User: The target is a Fido domain-containing protein from Actinomycetota, and the binder is a nanobody. How does the starting design sit on it?

Target: MKPLLPIPYEVVLRIHEDQIEKFGGMPGIRDEGLLESALAQPFASFGGVELYPSVVAKAARYGYGIIKNHPFADGNKRTGTALMFTFLRANGVRFKPRIEESYDVIITLAEGSMSYEELVSWIEAQI

Starting design: QVQLVETGGGLVQPGGSLRLSCAASGFISDKDIMGWARQVPGKGLEWVSYISGSGYATYQSSVKGRFTISRDNAKSTVYLQMNSLKPEDTAVYYCARYEVEISGSSYRIVYDYWGQGTQVTVSS

This is the structural model for those sequences.
Amino acid sequence: MKPLLPIPYEVVLRIHEDQIEKFGGMPGIRDEGLLESALAQPFASFGGVELYPSVVAKAARYGYGIIKNHPFADGNKRTGTALMFTFLRANGVRFKPRIEESYDVIITLAEGSMSYEELVSWIEAQI
Amino acid sequence: QVQLVETGGGLVQPGGSLRLSCAASGFISDKDIMGWARQVPGKGLEWVSYISGSGYATYQSSVKGRFTISRDNAKSTVYLQMNSLKPEDTAVYYCARYEVEISGSSYRIVYDYWGQGTQVTVSS
């Protein structure tokens, strides 16, 4: 049973750059420590046991972590969402939610009204 | 046919240090992601550290500040310096190489290669 590979760091940065280029905002990383934390958390373990073992759990952790930690100057909602979808796709999870529903979920998450567990449940319902 | 061979494991007392080496039989591209995973007795594989082609390194929280990953592409080698070792670090340590294809804002893992592992035992 091989561990899942983190999203390559260079891809994370390119996704963010693409969001800024397409939709505007200030480029760059606001807090490198908060970015590092958000990118590491999906792969956290205690006592030899992963905290987020499934593809869906890790994808949700990417989205949740980027939106909450706000590590980029701008585009944190868009980038967190894109990282989540990219991880699902790269690991063979077919995930095609309705665009309006995705928007509502991301807004709810950014406002602090949606928990990580609720995000996981939403993704699982869309598969 | 890529082969990865880990060396440098052994028995060490708590607080001690070890340096693991992973020699690749072939060329390591500056686009490859290199890493170390470990298998704690009775548990599954967990990652320990990964280093990207650009040199960005990341660490499991339990080893951050104690372990350092590095790579020397000219020597086709990746290292793991392990300091302040604890009994909880006892595991078989595996070297991994990921060939990744990046297309715009997308990626896929083309191949993954794994060594046979080296035993690290931390015991008084």
């Amino acid at each position: 049973m091989k561990p899942l590979l983190p999203i390559p760091y260079e891809v994370v940065l390119r996704i963010h750059e693409d969001q800024i280029e397409k939709f505007g905002g200030m480029p760059g990383i606001r807090d490198e420590g908060l970015l590092e934390s958000a990118l590491a958390q999906p792969f956290a373990s205690f006592g030899g046991v992963e905290l987020y073992p499934s593809v869906v759990a890790k994808a949700a952790r990417y989205g949740y972590g980027i939106i909450k930690n706000h590590p980029f100057a701008d585009g944190n909602k868009r980038t967190g969402t894109a990282l989540m979808f990219t991880f699902l796709r790269a690991n063979g999870v077919r995930f095609k939610p309705r665009i309006e529903e995705s928007y509502d979920v991301i807004i709810t998450l950014a406002e602090g009204s949606m928990s990580y567990e609720e995000l996981v449940s939403w993704i699982e319902a869309q598969i | 046919q890529v082969q990865l061979v880990e060396t440098g494991g052994g028995l060490v007392q708590p607080g001690g240090s070890l340096r693991l080496s992973c020699a690749a039989s072939g060329f390591i591209s500056d686009k490859d992601i290199m890493g170390w995973a470990r298998q704690v007795p009775g548990k599954g594989l967990e990652w320990v550290s990964y280093i990207s082609g650009s040199g960005y390194a990341t660490y499991q929280s339990s080893v951050k500040g104690r372990f350092t990953i590095s790579r020397d592409n000219a020597k086709s080698t990746v290292y793991l310096q392990m300091n302040s070792l604890k009994p909880e670090d006892t595991a078989v340590y595996y070297c991994a190489r990921y060939e990744v294809e990046i297309s715009g804002s997308s990626y896929r893992i083309v191949y993954d290669y794994w060594g046979q592992g080296t035993q690290v035992t931390v015991s008084s």

Reply: All structures and binding effects here are computed, not measured. The binder's I33, Y50, Y98 and I109 gather around target L5, in a proline-rich loop. Its CDR2 meets target Y9 and E10 on the adjoining helix, while CDR3 reaches target V11, I15 and D18. Its framework lies against the target loop from F43 to V49.

User: What does the first trial, S105Q/D112Y, do?

Reply: Binder S105 touches target I15 and hydrogen-bonds to D18, while binder D112 forms a salt bridge with target K2. The pair is predicted to weaken binding greatly. The pose shifts, Q105 only grazes its partners, and Y112 meets target K2 without a charge pair. Either lost polar interaction could be responsible.

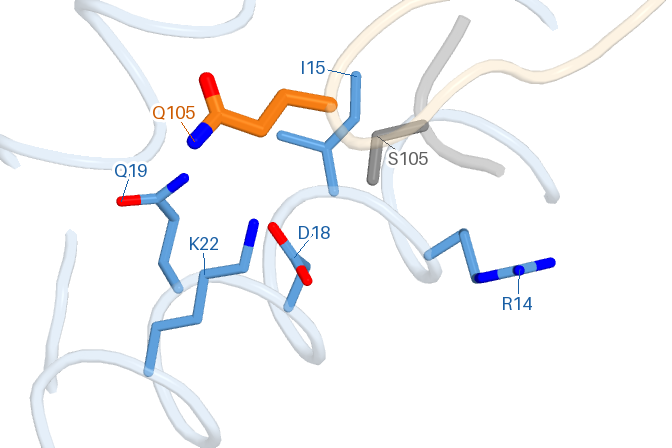
S105Q near target I15 and D18, with the old side chain gray, the new one orange and target residues blue. In every panel, a dashed line is a polar contact in that particular model; the text follows the consensus of the predictions, so the two can differ.

User: What about E99G?

Reply: Binder E99, in CDR3, has no lasting contact with the target. The substitution is predicted to be neutral. Glycine makes no contact either, which probably explains why, and the start remains the current lead.

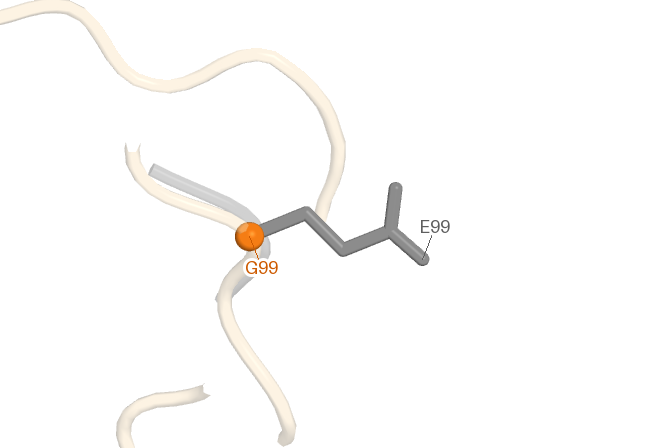
E99G, with no target residue close enough to be drawn.

User: And S52W?

Reply: Binder S52, in CDR2, hydrogen-bonds to target E10. Predicted affinity decreases. Tryptophan reaches target P6, P8 and Y9, but binder positions 52 and 54 both lose their hydrogen bonds to E10. The added packing apparently cannot replace them.

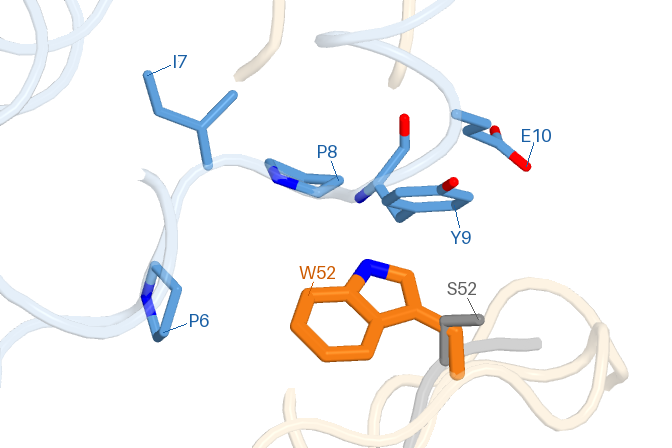
S52W beside target P6, P8, Y9 and E10.

User: How does Y56A fare?

Reply: Binder Y56, also in CDR2, rests against target Y9. The variant ranks far worse. Alanine only brushes target E10 and the pose shifts, suggesting that the ring helps seat this loop.

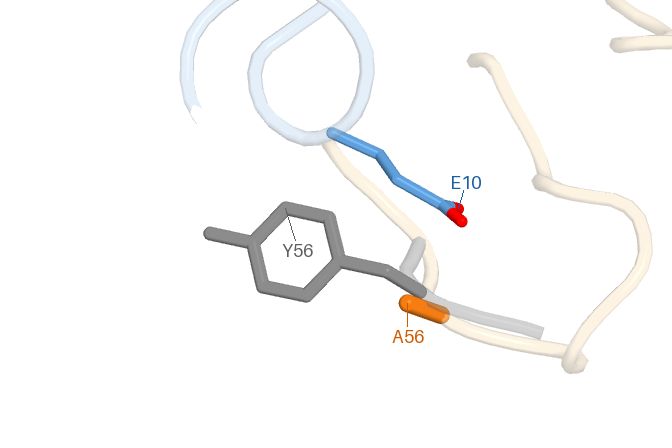
Y56A near target E10.

User: What happens with Y98K?

Reply: Binder Y98, in CDR3, lies against target L5. The predicted effect is strongly negative. No reliable pose emerges, so the new contacts are unknown, though a charge beside a hydrophobic leucine is plausibly costly.

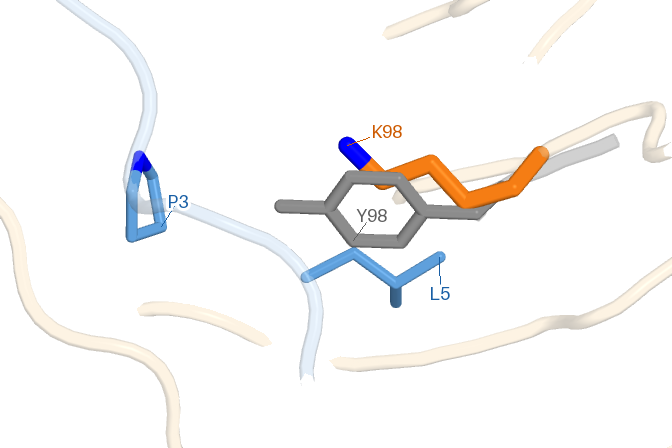
Y98K with target P3 and L5.

User: And Y56L?

Reply: This replaces the binder ring touching target Y9 with a branched aliphatic group. It is predicted to be deleterious. Leucine still reaches Y9, but binder S54 loses its backbone hydrogen bond to target E10. Hydrophobic contact alone seems an incomplete replacement for tyrosine.

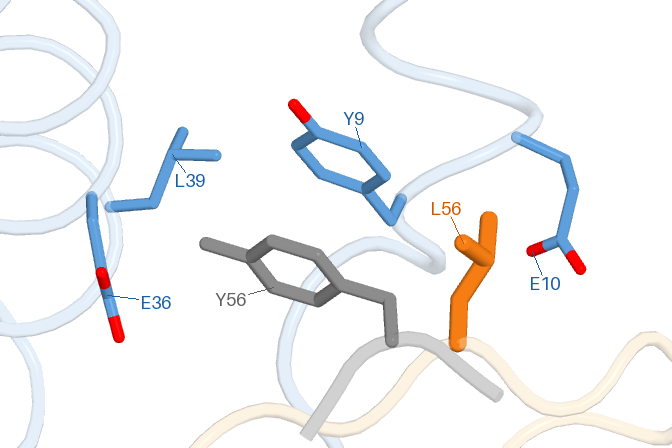
Y56L among target Y9, E10, E36 and L39.

User: What does G53R do?

Reply: Binder G53, between the CDR2 serines, hardly contacts target E10. Predicted affinity decreases sharply. Arginine engages E10 no further, while binder I33 loses target L5 and binder K43 loses target G48 and V49. The local contacts do not explain this; perhaps the turn needs glycine's flexibility.

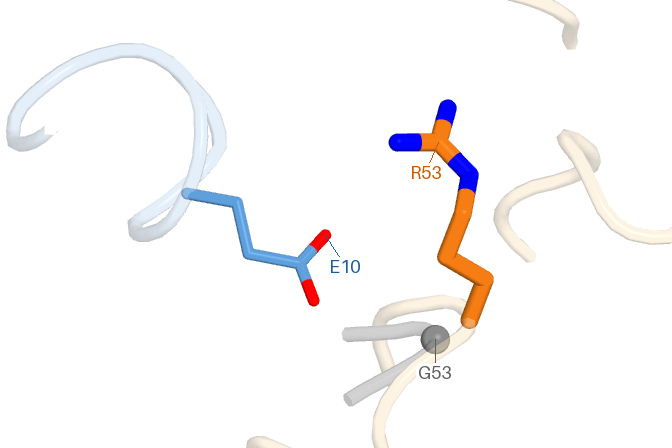
G53R near target E10.

User: How about G104W?

Reply: Binder G104, in CDR3, just skims target R14. The substitution is predicted to be strongly deleterious. Tryptophan meets target K22 in a shifted pose, with the same binder I33 and K43 contacts lost. Accommodating its bulk may displace the nanobody.

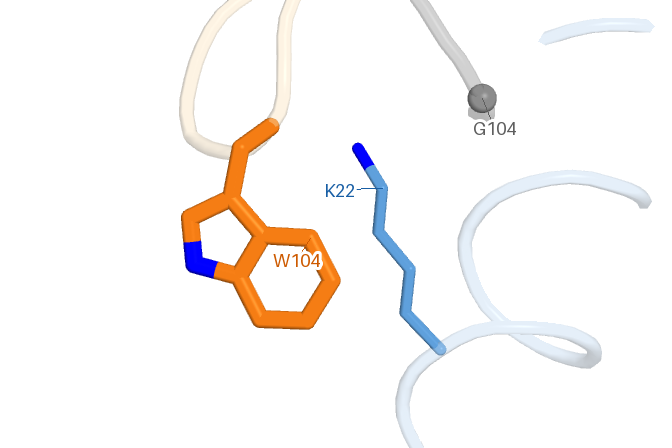
G104W beside target K22.

User: What of Y56F/Y98M?

Reply: These binder tyrosines touch target Y9 and L5, respectively. The pair ranks far worse than the current lead. Both contacts persist, with F56 adding target E10 and M98 adding target P8, but the pose shifts and binder E46 loses its hydrogen bond to target S45. The tyrosines may help set the orientation, though their effects cannot be separated here.

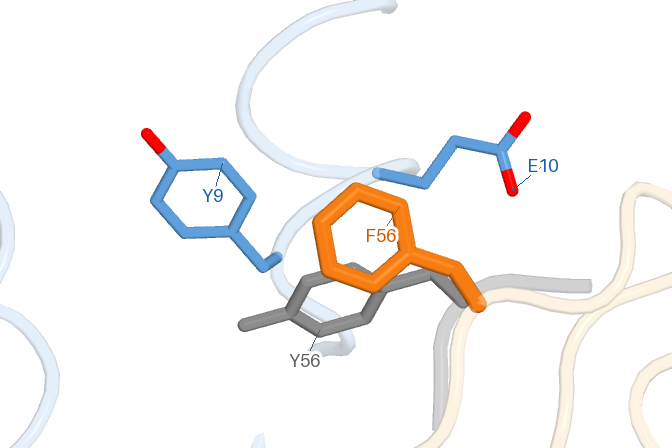
Y56F with target Y9 and E10.

User: And I33V?

Reply: Binder I33, in CDR1, sits against target L5 and P8. Predicted affinity increases, and this variant becomes the current lead. Valine touches the same residues, so the contacts leave the gain unexplained; one fewer carbon may simply fit more comfortably.

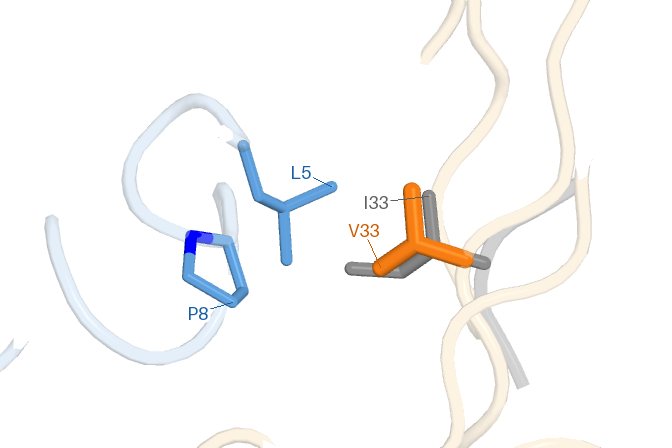
I33V beside target L5 and P8.

User: What does Y50F do on that background?

Reply: In the current lead, Y50 of CDR2 rests on target P6. Removing its hydroxyl is predicted to weaken binding greatly. Phenylalanine touches target P6 and P8, but in a different pose, hinting that a polar group on the ring helps position the binder.

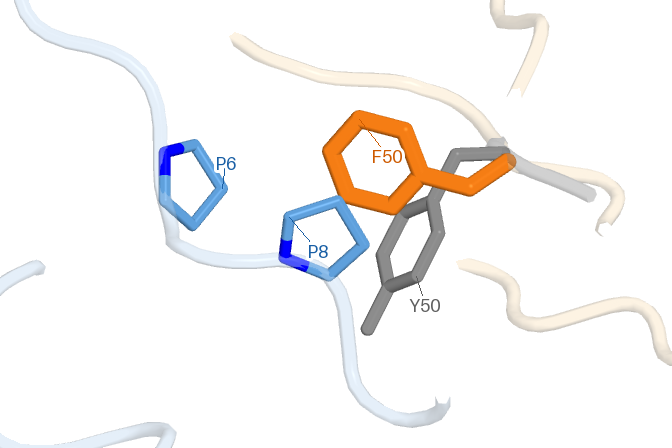
Y50F with target P6 and P8.

User: How does M34A/D112Q fare?

Reply: Binder M34, in CDR1, makes no persistent target contact, while D112 pairs with target K2. The predicted effect is positive, and both substitutions join I33V in the current lead. A34 stays off the target, and Q112 lies against target K2 and L5 without the salt bridge. Binder Y98 now contacts target P6, moving its hydrogen bond from the backbone of target P3 to that of P6. Better seating on this loop may be the reason, but neither substitution can be credited alone.

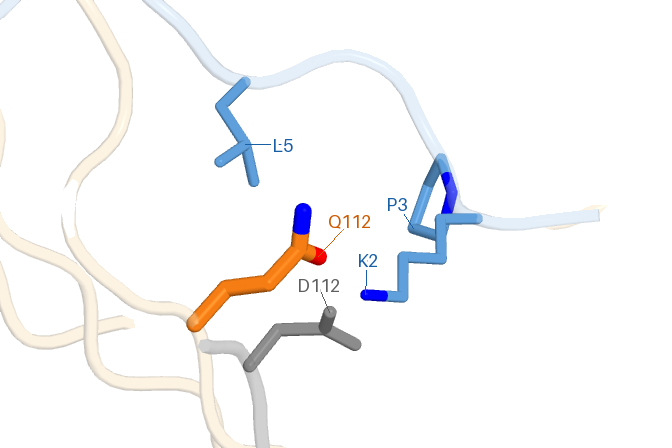
D112Q near target K2, P3 and L5.

User: What about Y50W/I102Q?

Reply: Binder Y50 contacts target P6, and I102, in CDR3, contacts target V11 and R14. Together the substitutions are predicted to be neutral, so neither is kept. Those contacts survive, and W50 adds target F43. Tryptophan, another ring with a hydrogen-bond donor, may stand in for tyrosine, although opposing effects could also cancel.

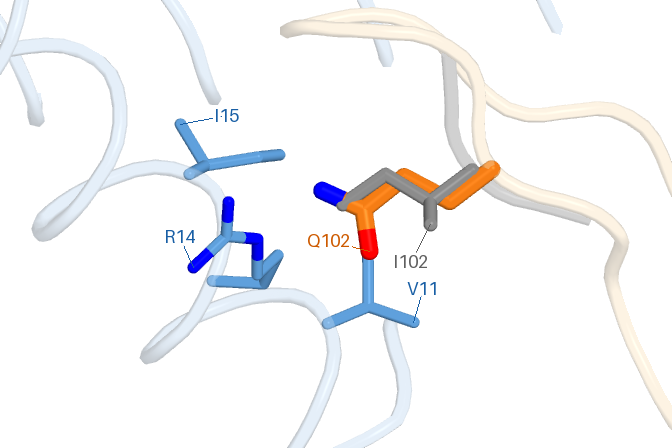
I102Q beside target V11, R14 and I15.

User: And S54V/Q112E?

Reply: Binder S54 hydrogen-bonds to target E10 through both backbone and side chain, while Q112 touches target K2 and L5. This variant ranks worse. Valine keeps contact with E10 but neither bond, E112 scarcely reaches target K2 despite its opposite charge, and binder Y98 loses target P6 and P8. Either site could account for the decline.

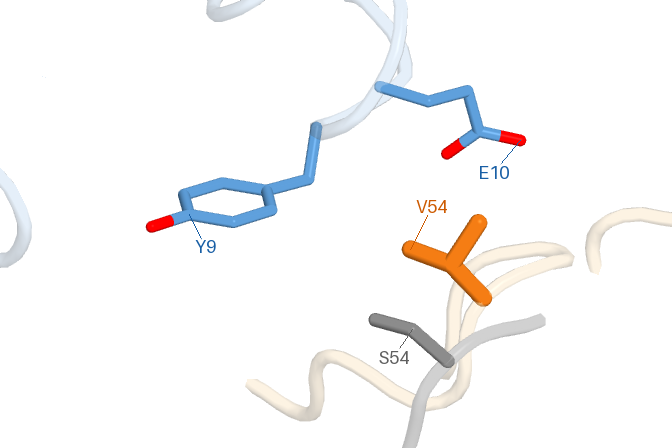
S54V near target Y9 and E10.

User: What happens with S105T?

Reply: In the current lead, S105 only lightly contacts target I15, D18, Q19, A82 and T86. The predicted effect is negative. Threonine settles against I15 and D18, but binder Y107 loses its backbone hydrogen bond to target T86, and binder Q112 loses target K2. The extra methyl may nudge CDR3 out of place.

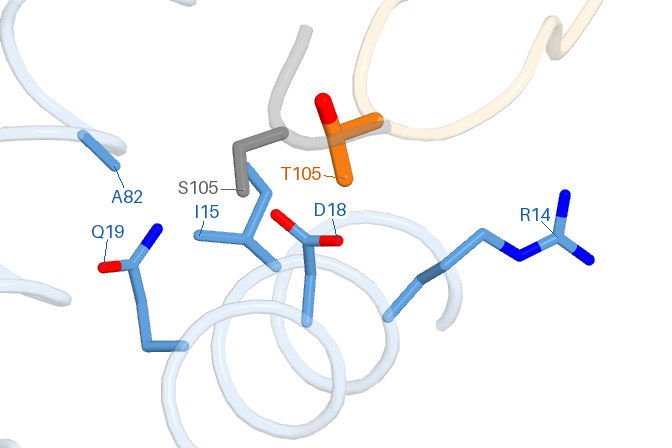
S105T among target I15, D18, Q19 and A82.

User: How about S54R/G104R?

Reply: Binder S54 has its hydrogen bonds to target E10, and G104 now grazes target I15 and D18. The pair is predicted to weaken binding. R54 retains the backbone bond but not the side-chain one, R104 finds no stable partner, and binder Y107 loses its bond to target T86. Neither arginine forms a salt bridge, so there seems little to offset those losses.

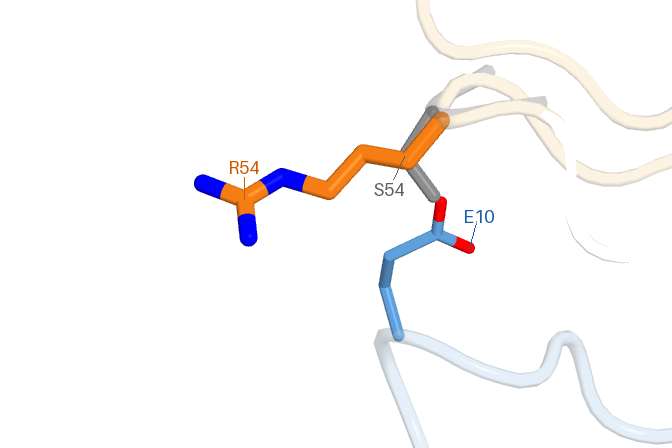
S54R beside target E10.

User: What does Y50L/G104Y do?

Reply: Binder Y50 lies on target P6, with G104 at the fringe of target I15 and D18. Predicted affinity decreases. L50 keeps P6 and Y104 meets D18, but binder Y98 stops packing against target P6, and framework contacts with target F43 and G48 are lost. The missing ring at 50, the bulk at 104, or both may be responsible.

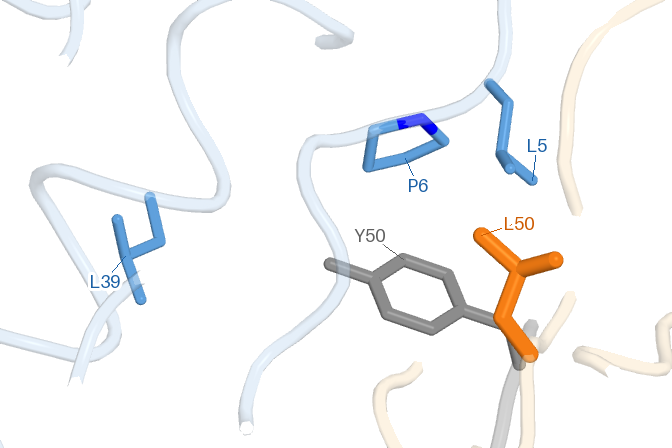
Y50L near target L5, P6 and L39.

User: Which design ranks best overall?

Reply: The I33V/M34A/D112Q variant, which ranks far better than the start and has a confidently predicted interface.

Its sequence: QVQLVETGGGLVQPGGSLRLSCAASGFISDKDVAGWARQVPGKGLEWVSYISGSGYATYQSSVKGRFTISRDNAKSTVYLQMNSLKPEDTAVYYCARYEVEISGSSYRIVYQYWGQGTQVTVSS

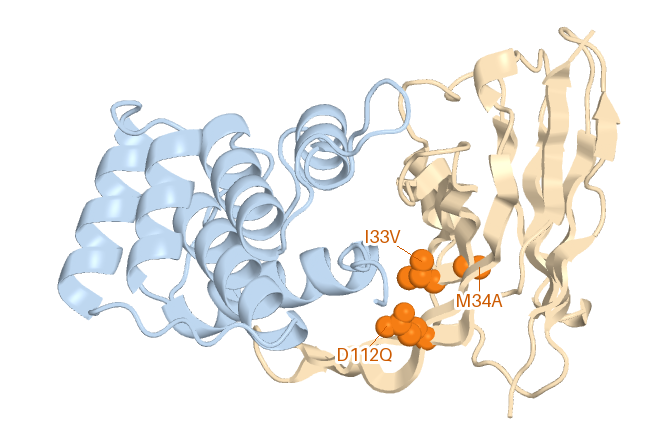
The whole final complex, with the target pale blue, the binder pale orange and the side chains of I33V/M34A/D112Q as orange spheres.

User: What does this target want from a binder?

Reply: The predictions favor a close, largely hydrophobic fit along target L5 to V11, supplied by binder V33, Y50, Y98, V100, Y107 and I109. Valine is preferred to isoleucine at 33, and rings bearing a polar group appear to suit 50 and 98. Neutral Q112 is favored together with A34, so a salt bridge to target K2 seems dispensable.

In CDR2, they favor small hydrogen-bond donors at 52 and 54 for target E10, glycine between them, and tyrosine at 56 against target Y9. Binder E46, W47 and Q60 contact the target loop around F43 and S45, and binder K64 pairs with target E36, though no trial varies these.

The predictions argue against trimming the interface tyrosines, enlarging binder positions 52 to 54, 104 or 105, and adding charge merely because an opposite charge is nearby. They favor side chains that preserve the pose and the hydrogen bonds to target E10 and T86.